Designing a nanobody against an acidic patch on arsenate reductase

This site on arsenate reductase from Pseudomonadota poses a mixed chemical problem. Carboxylates cluster where a helix runs into a loop, with aliphatic and aromatic side chains close by, so a binder has to cover nonpolar surface without leaving buried charges unpartnered.

Target sequence: MSTVKIYGIKACDTMKKALTWLESHDIDFEFHDYKKTPIDEQSLEDWLSQVPWDELINKRGTTWRKLSDEDKSDIDNAKAIRLIQSNNSMIKRPVLKIDNQIHLGFKADSYAHLFETND

Starting nanobody: QVQLQESGGGLVQPGGSLRLSCAASGRIPPDGPMSWFRQAPGKEREFVAVAPKFYDMTFYADSVQGRFTVSRDDAKNTVYLQMNSLKPEDTAVYYCAIGVRTSSPRRSYYWGQGTQVTVSS

Predicted starting complex, target first:
Amino acid sequence: MSTVKIYGIKACDTMKKALTWLESHDIDFEFHDYKKTPIDEQSLEDWLSQVPWDELINKRGTTWRKLSDEDKSDIDNAKAIRLIQSNNSMIKRPVLKIDNQIHLGFKADSYAHLFETND
Amino acid sequence: QVQLQESGGGLVQPGGSLRLSCAASGRIPPDGPMSWFRQAPGKEREFVAVAPKFYDMTFYADSVQGRFTVSRDDAKNTVYLQMNSLKPEDTAVYYCAIGVRTSSPRRSYYWGQGTQVTVSS
């Protein structure tokens, strides 16, 4: 059975668009709200095996901008995990996971392609 | 199996309001979202609104956002659709549906019989 999980913060406008798309297209999915449940380290390790840390971190948000210069320097996967674990709001949203593959952000055309081949 | 019975449809003037109800009975899927769809004459059925079981959010088609409100009463196994500021374009048969998990990412649904809503001068 294919599994669909979507991760993010429910109050985000882009997150609402993604959730509306999934619901209106009859996709059965599990929603992980970072505000209710912190993301676990194993999930972050898996995601960072698929994408670079600087694609996963939302550098446009206030959480990133408030980091010290030391925090922003010499980032590798291990440091990125520690930074994200200290504040999950740094993760880009949504993260869509289909089985083990993740997809960052929301575009309706991209979601349509992802689910058309599985129908 | 599960049975879904819609009520509350009728004839209303533009700008008016209606409240639809849908009661579920029988073997109700425990985790299924409860949804409203509609079908206007000559058109495909379209999504209207959904109240998921496990999170405190509701979702709406763009065409009804801000005018329609979905809610559910789990104790009564009932979903409601409050329709305000109705337009002639809202004229359709409104269907209640409850989602069922399948072996694919897509849901199947159990469907109600539908209730007619007509918005006319």

Every structure and binding outcome here is a computer prediction, not a measurement. Residues are numbered sequentially along each chain, without an antibody numbering scheme.

At the start, the binder's CDR2 lies against the target helix around L19, T20 and E23 and reaches target F29 and F31. CDR3 follows the target loop at D26 and D28, bringing three arginines, R101, R106 and R107. All edits are in the binder, and each candidate is compared with the baseline, the best design so far.

1. D56S/R107Y is predicted to be severely damaging. In the baseline, binder R107 forms salt bridges with target E23 and D28, while binder D56 only grazes target K10. The candidate has no reliable pose, plausibly because a neutral tyrosine cannot balance those carboxylates.

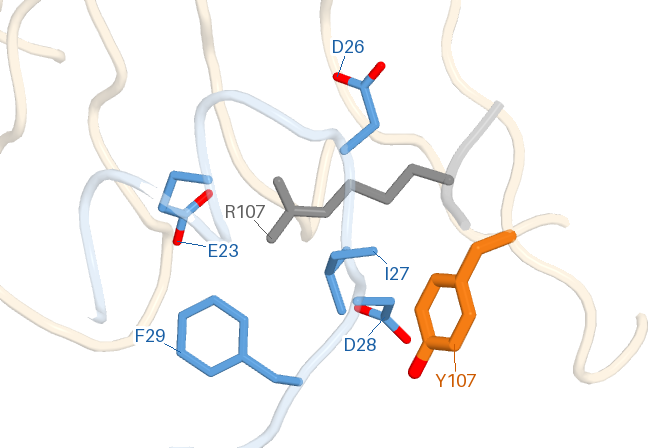
R107Y overlaid on the baseline pose, with the old side chain gray, the new one orange and target E23, D26 and D28 blue. Only one of the repeated predictions is pictured each time, with dashes for its possible hydrogen bonds; the description keeps to bonds found in a majority of the models.

2. V50R/R107N gives a large predicted loss. Binder V50 rests against target E23, so an arginine there might seem able to replace the charge removed at 107. Yet no convincing complex forms, which suggests that the placement of the charge matters.

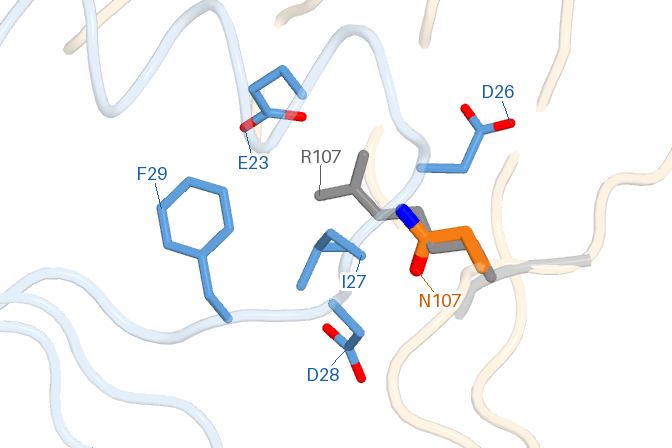
R107N beside target E23, D26 and D28.

3. Y55T/Y109W is computed to be strongly unfavorable. Binder Y55 hydrogen-bonds to target E23 and touches F29 and F31, while binder Y109 hydrogen-bonds to target D26. Both phenolic hydroxyls go, one side chain shrinking and the other growing, but without a dependable pose neither edit can be singled out.

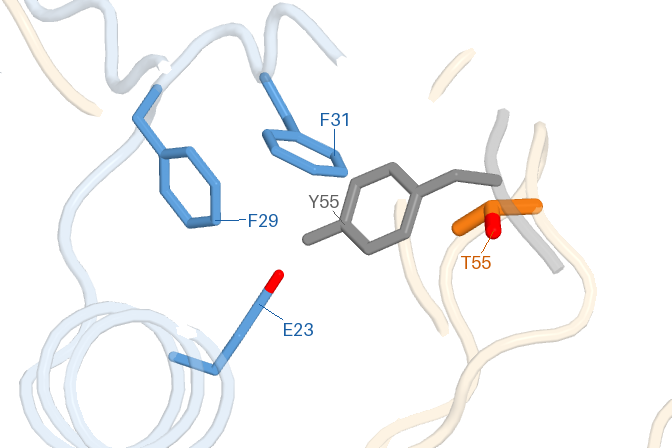
Y55T overlaid on the baseline pose near target E23, F29 and F31.

4. M57Y/R107V is predicted to be very harmful. A rigid ring replaces the flexible methionine against target K10 and L19, and valine has neither the reach nor the charge for the salt bridges from 107. The binder's placement becomes uncertain, as with the earlier replacements of this arginine.

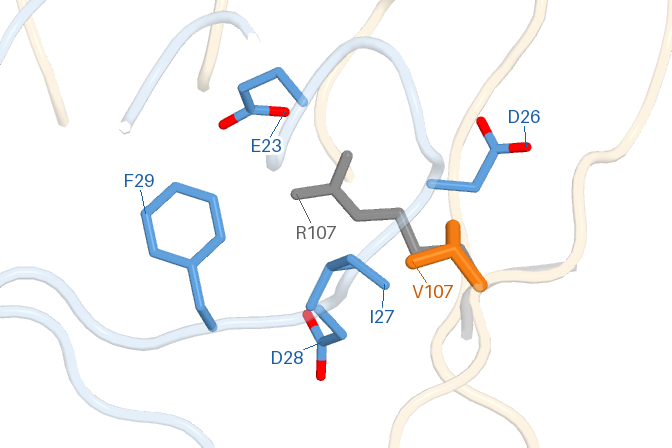
R107V overlaid on the baseline pose near target E23, D26 and D28.

5. R101Y/R106K brings a heavy predicted loss. Binder R101 pairs with target D28, and binder R106 with target D119. Lysine keeps its position positive whereas tyrosine does not, making 101 the likelier cause, though there is no trustworthy pose to check.

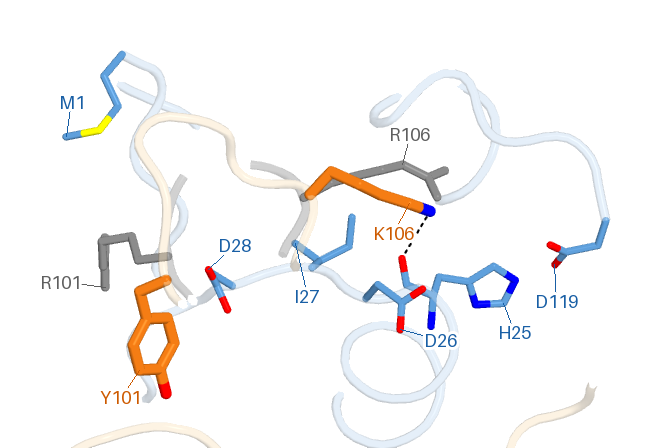
R101Y and R106K with target D26, D28 and D119.

6. V50H/Y109N is computed to be highly unfavorable. Histidine may crowd target E23 where valine fits, and asparagine may fall short of target D26, which the tyrosine reaches. Both ideas remain inferences, since the candidate finds no clear docking position.

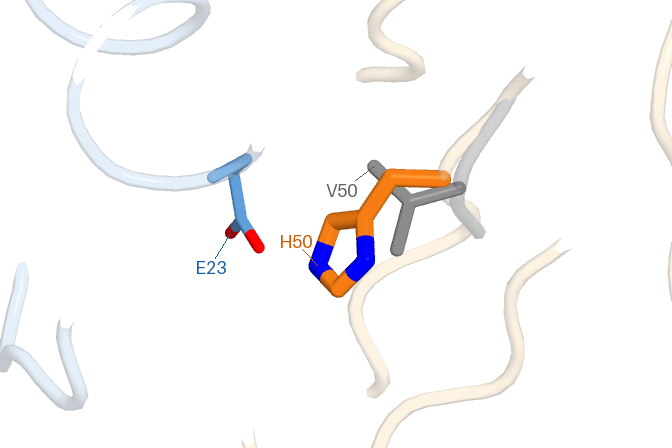
V50H overlaid on the baseline pose beside target E23.

7. P52Y/P105I gives a large predicted gain and becomes the baseline. Where proline only brushes target E23, binder Y52 hydrogen-bonds to it and lies against target F29. Binder I105 keeps the main-chain bond to target D28 and extends its packing from target S2 to V4 and F115, a nonpolar patch that should suit isoleucine. The pose also shifts, bringing binder F47 onto target E23, binder F54 onto target F31, and binder Y55 into a hydrogen bond with the target D33 backbone. Either edit, or both, could be responsible.

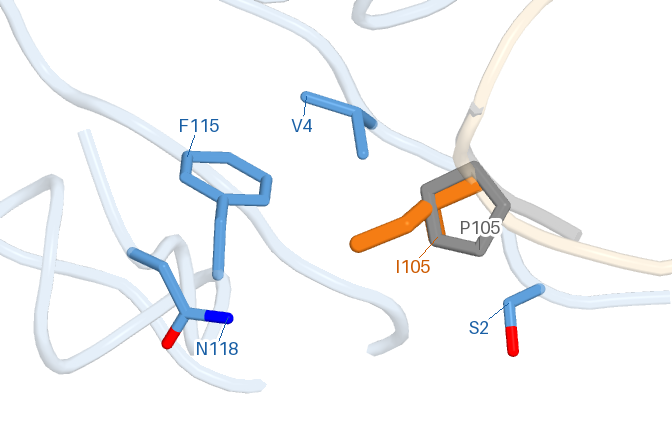
P105I among target S2, V4, F115 and N118.

8. F54Y/R107I is predicted to be severely damaging. The first edit adds only a hydroxyl to the ring against target F31. The second removes the arginine that bridges target E23 and D28 and now also bonds to the target I27 backbone, probably the main reason no credible pose remains.

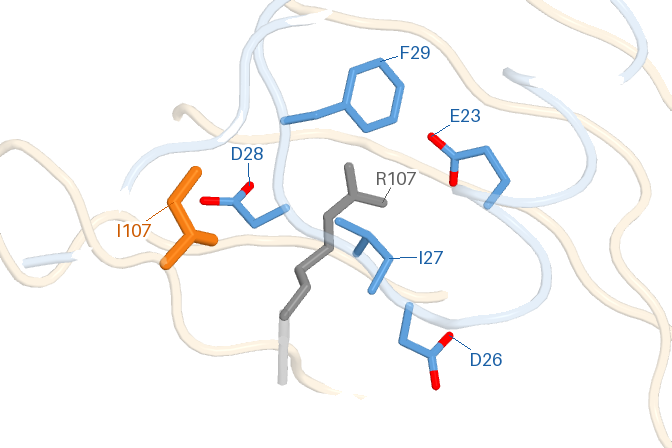
R107I overlaid on the baseline pose near target E23, I27 and D28.

9. R101H/Y109V is computed to be strongly unfavorable, leaving the complex poorly defined. Histidine, shorter and mostly neutral, is unlikely to preserve the salt bridge to target D28, and valine offers less surface than tyrosine to target D26.

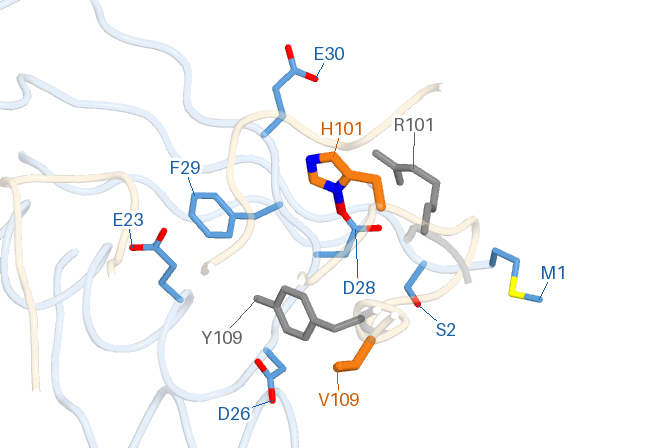
R101H and Y109V with target D26, D28 and E30.

10. F54G/F59I is predicted to be advantageous and is carried forward. Binder F59 covers target K16, L19 and T20, whereas I59 covers L19, T20 and E23. Glycine gives up position 54's contact with target F31. The backbones of binder D56 and Y60 gain hydrogen bonds to target K10 and T20, respectively, although binder Y52 leaves target F29 and binder Y55 leaves target D33. Smaller side chains may let the main chain settle closer.

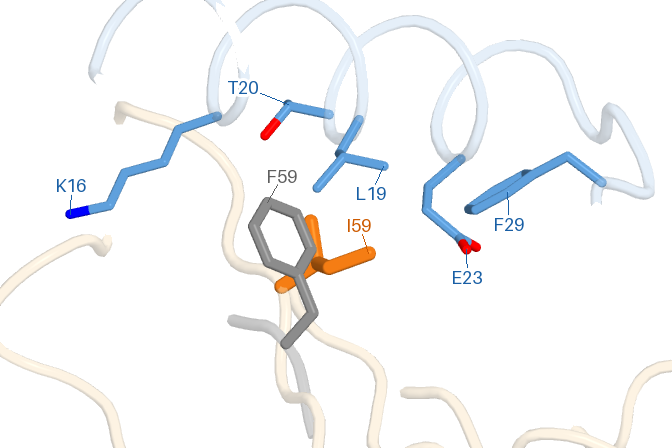
F59I beside target K16, L19, T20 and E23.

11. Y55Q/R106M is predicted to be tolerated, with no real change, so the baseline stays. Binder 55 loses its packing against target F31, and its backbone hydrogen bond moves from target K10 to K36. Methionine at 106 touches target D26 and I27 but gives up the bonds to target H25 and D119. That salt bridge to D119 appears dispensable here.

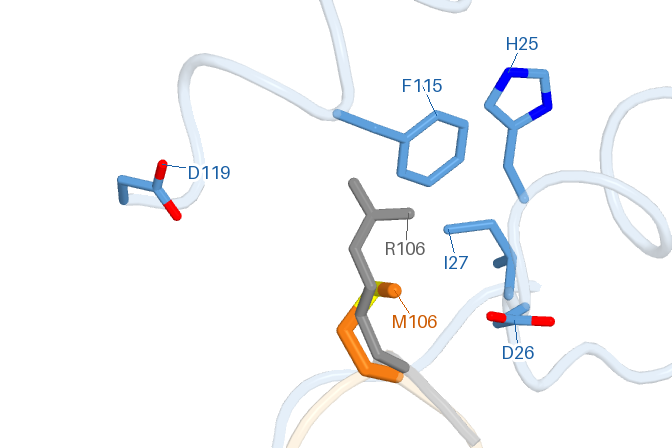
R106M with target H25, D26, I27 and D119.

12. I59F/I105P produces a large predicted loss. Both edits restore starting residues. Proline keeps the main-chain bond to target D28 but no longer reaches target V4. Phenylalanine trades target T20 and E23 for K10 and F31, while binder Y55 loses its contact with F31, perhaps displaced by the ring. Their separate costs are unknown.

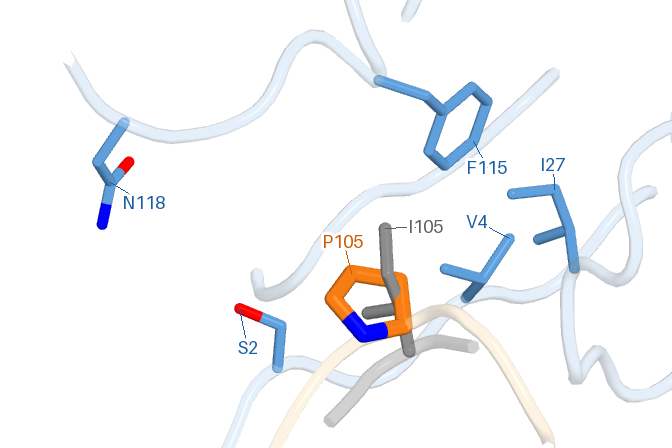
I105P near target S2, V4 and F115.

13. M57W/R107Y is predicted to be very harmful, and no reliable pose emerges. Tryptophan may be too bulky for methionine's place against target K10 and F31, but losing the arginine between target E23 and D28 could be explanation enough.

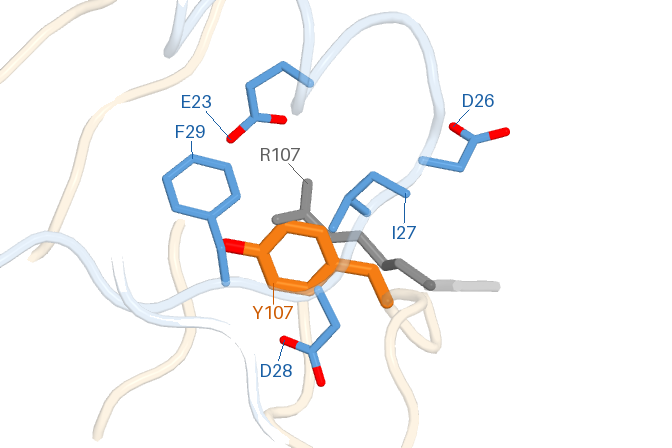
R107Y beside target E23, D26 and D28.

14. M57L/I59F is computed to be highly unfavorable. Binder F59 again leaves target T20 and E23, spreading over K10, L19, F29 and F31. Binder L57 hardly reaches methionine's former partners, target K10 and F31, and binder Y55 loses F31 too. The ring seems to take its neighbors' space. New links from binder D56 to target K36 and binder T58 to target K10 do not compensate.

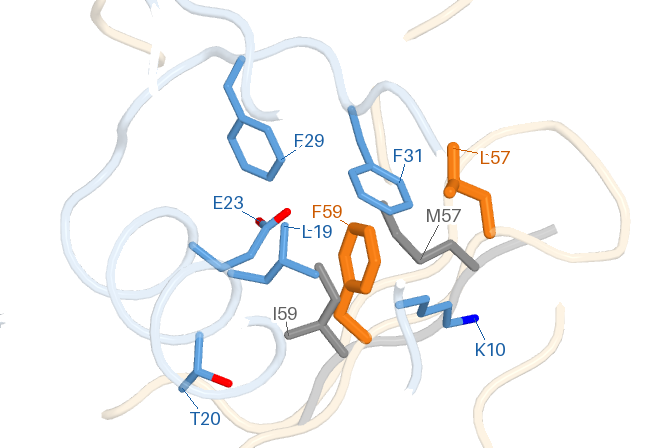
M57L and I59F with target K10, L19, F29 and F31.

15. I105N/R107N brings a steep predicted loss, with no dependable pose. A polar amide replaces the isoleucine facing target V4 and F115, and a short neutral one replaces the arginine facing target E23 and D28. Both look chemically mismatched.

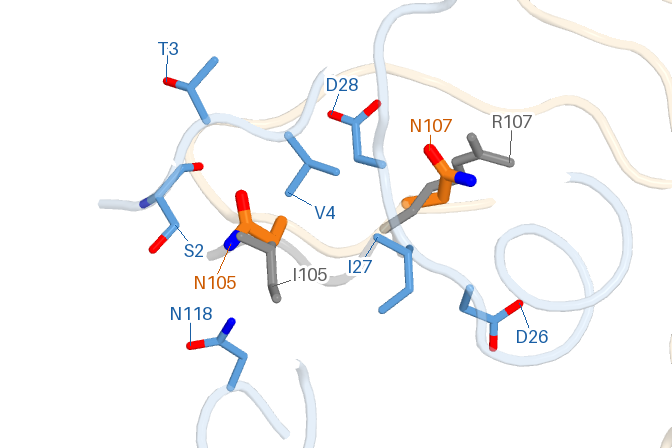
I105N and R107N near target S2, V4, D26 and D28.

16. G32P/M57L is computed to be favorable and becomes the baseline. With isoleucine at 59, binder L57 keeps methionine's contacts with target K10 and F31 and adds L19. Binder Y52 regains target F29 and binder Y55 picks up target E30, while binder F47 leaves target S24. The contrast with candidate 14 suggests that leucine's fit depends on its neighbor. Binder 32, in CDR1, makes no lasting target contact before or after, though proline could contribute by stiffening that loop.

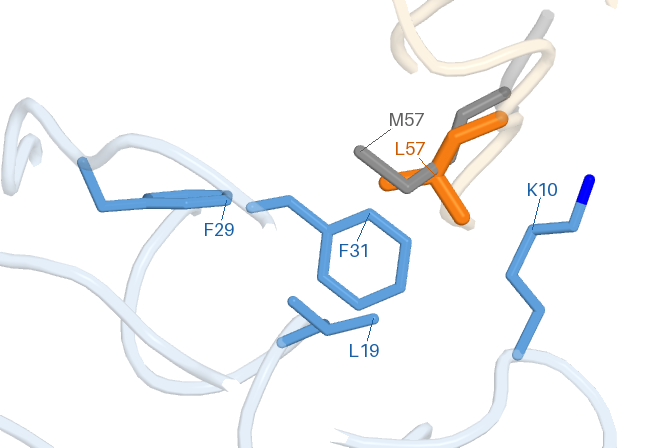
M57L among target K10, L19, F29 and F31.

17. Y52H/G54L is predicted to be harmless but no improvement, and is not kept. Histidine preserves the hydrogen bond to target E23 while losing tyrosine's packing against E23 and F29. Leucine at 54, like glycine, makes no persistent contact.

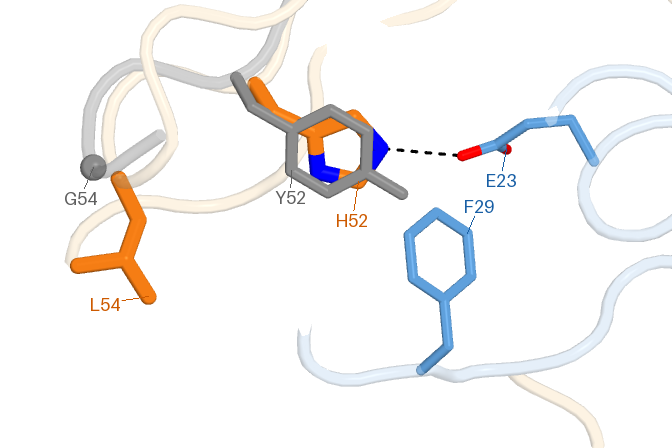
Y52H and G54L with target E23 and F29.

18. Y52T/D56N is predicted to be severely damaging. Threonine may be too short to engage target E23 or F29. Binder D56 has a backbone hydrogen bond with target K10 that asparagine could in principle keep, but its negative charge near that lysine is gone. With no clear pose, the cause stays open.

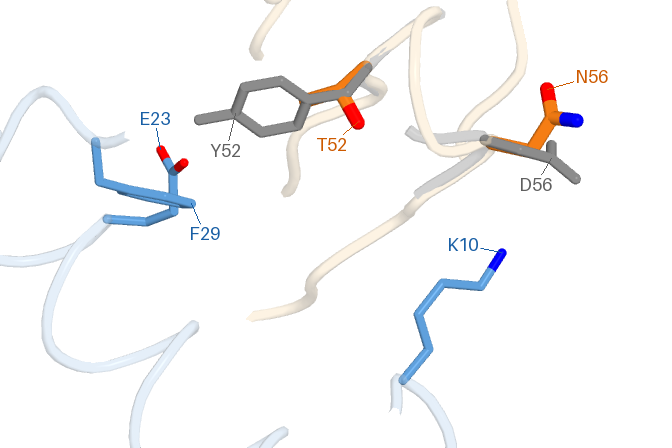
Y52T and D56N overlaid on the baseline pose near target K10, E23 and F29.

19. Y52L/G54S is computed to be roughly neutral, and the baseline stands. Leucine keeps the contact with target F29 and loses the hydrogen bond to target E23, the reverse of histidine's trade. Serine at 54 finds no steady partner. Added contacts from binder F47 to target S24 and binder Y55 to target K10 may offset the missing bond.

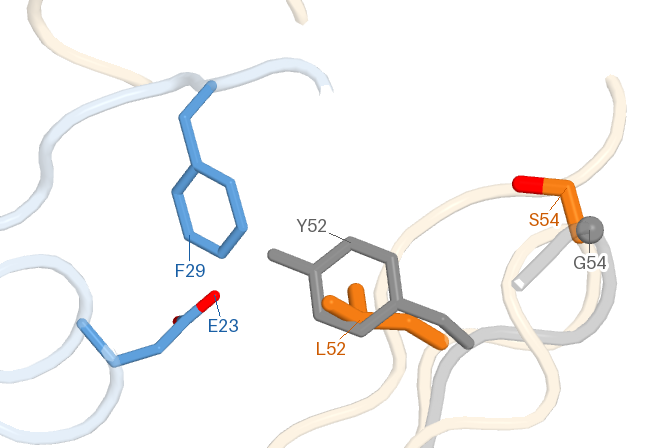
Y52L and G54S with target E23 and F29.

The best design is candidate 16, which carries G32P/P52Y/F54G/M57L/F59I/P105I. It shows a large predicted gain over the start, with a confidently modelled interface.

Final sequence: QVQLQESGGGLVQPGGSLRLSCAASGRIPPDPPMSWFRQAPGKEREFVAVAYKGYDLTIYADSVQGRFTVSRDDAKNTVYLQMNSLKPEDTAVYYCAIGVRTSSIRRSYYWGQGTQVTVSS

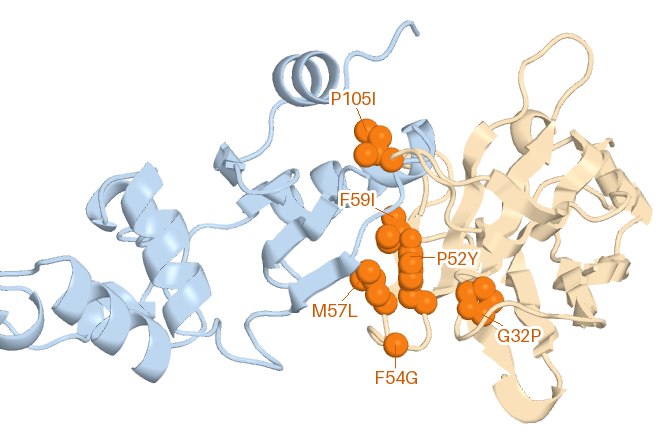
The final complex, with the target pale blue, the binder pale orange and side chains that differ from the start as orange spheres.

The predictions favor a binder that meets the acidic patch with long cationic side chains and packs closely on either side. Binder R107, spanning target E23 and D28, has the strongest case: every candidate replacing it suffers a large predicted loss, although each carries a second edit. Binder R101 at target D28 and binder Y109 at target D26 also look worth keeping, on thinner evidence.

For the packing, the predictions favor branched aliphatic residues: I105 against target V4 and F115, I59 along the target helix, and L57 against target K10, L19 and F31. Binder 52 appears best served by a side chain that can hydrogen-bond to target E23 or reach target F29, and tyrosine does both. Binder 54 accepts varied residues, and 55 and 106 show some latitude. The changes to avoid are neutral residues at 101 or 107, phenylalanine at 59, and, more tentatively, proline or a polar side chain at 105.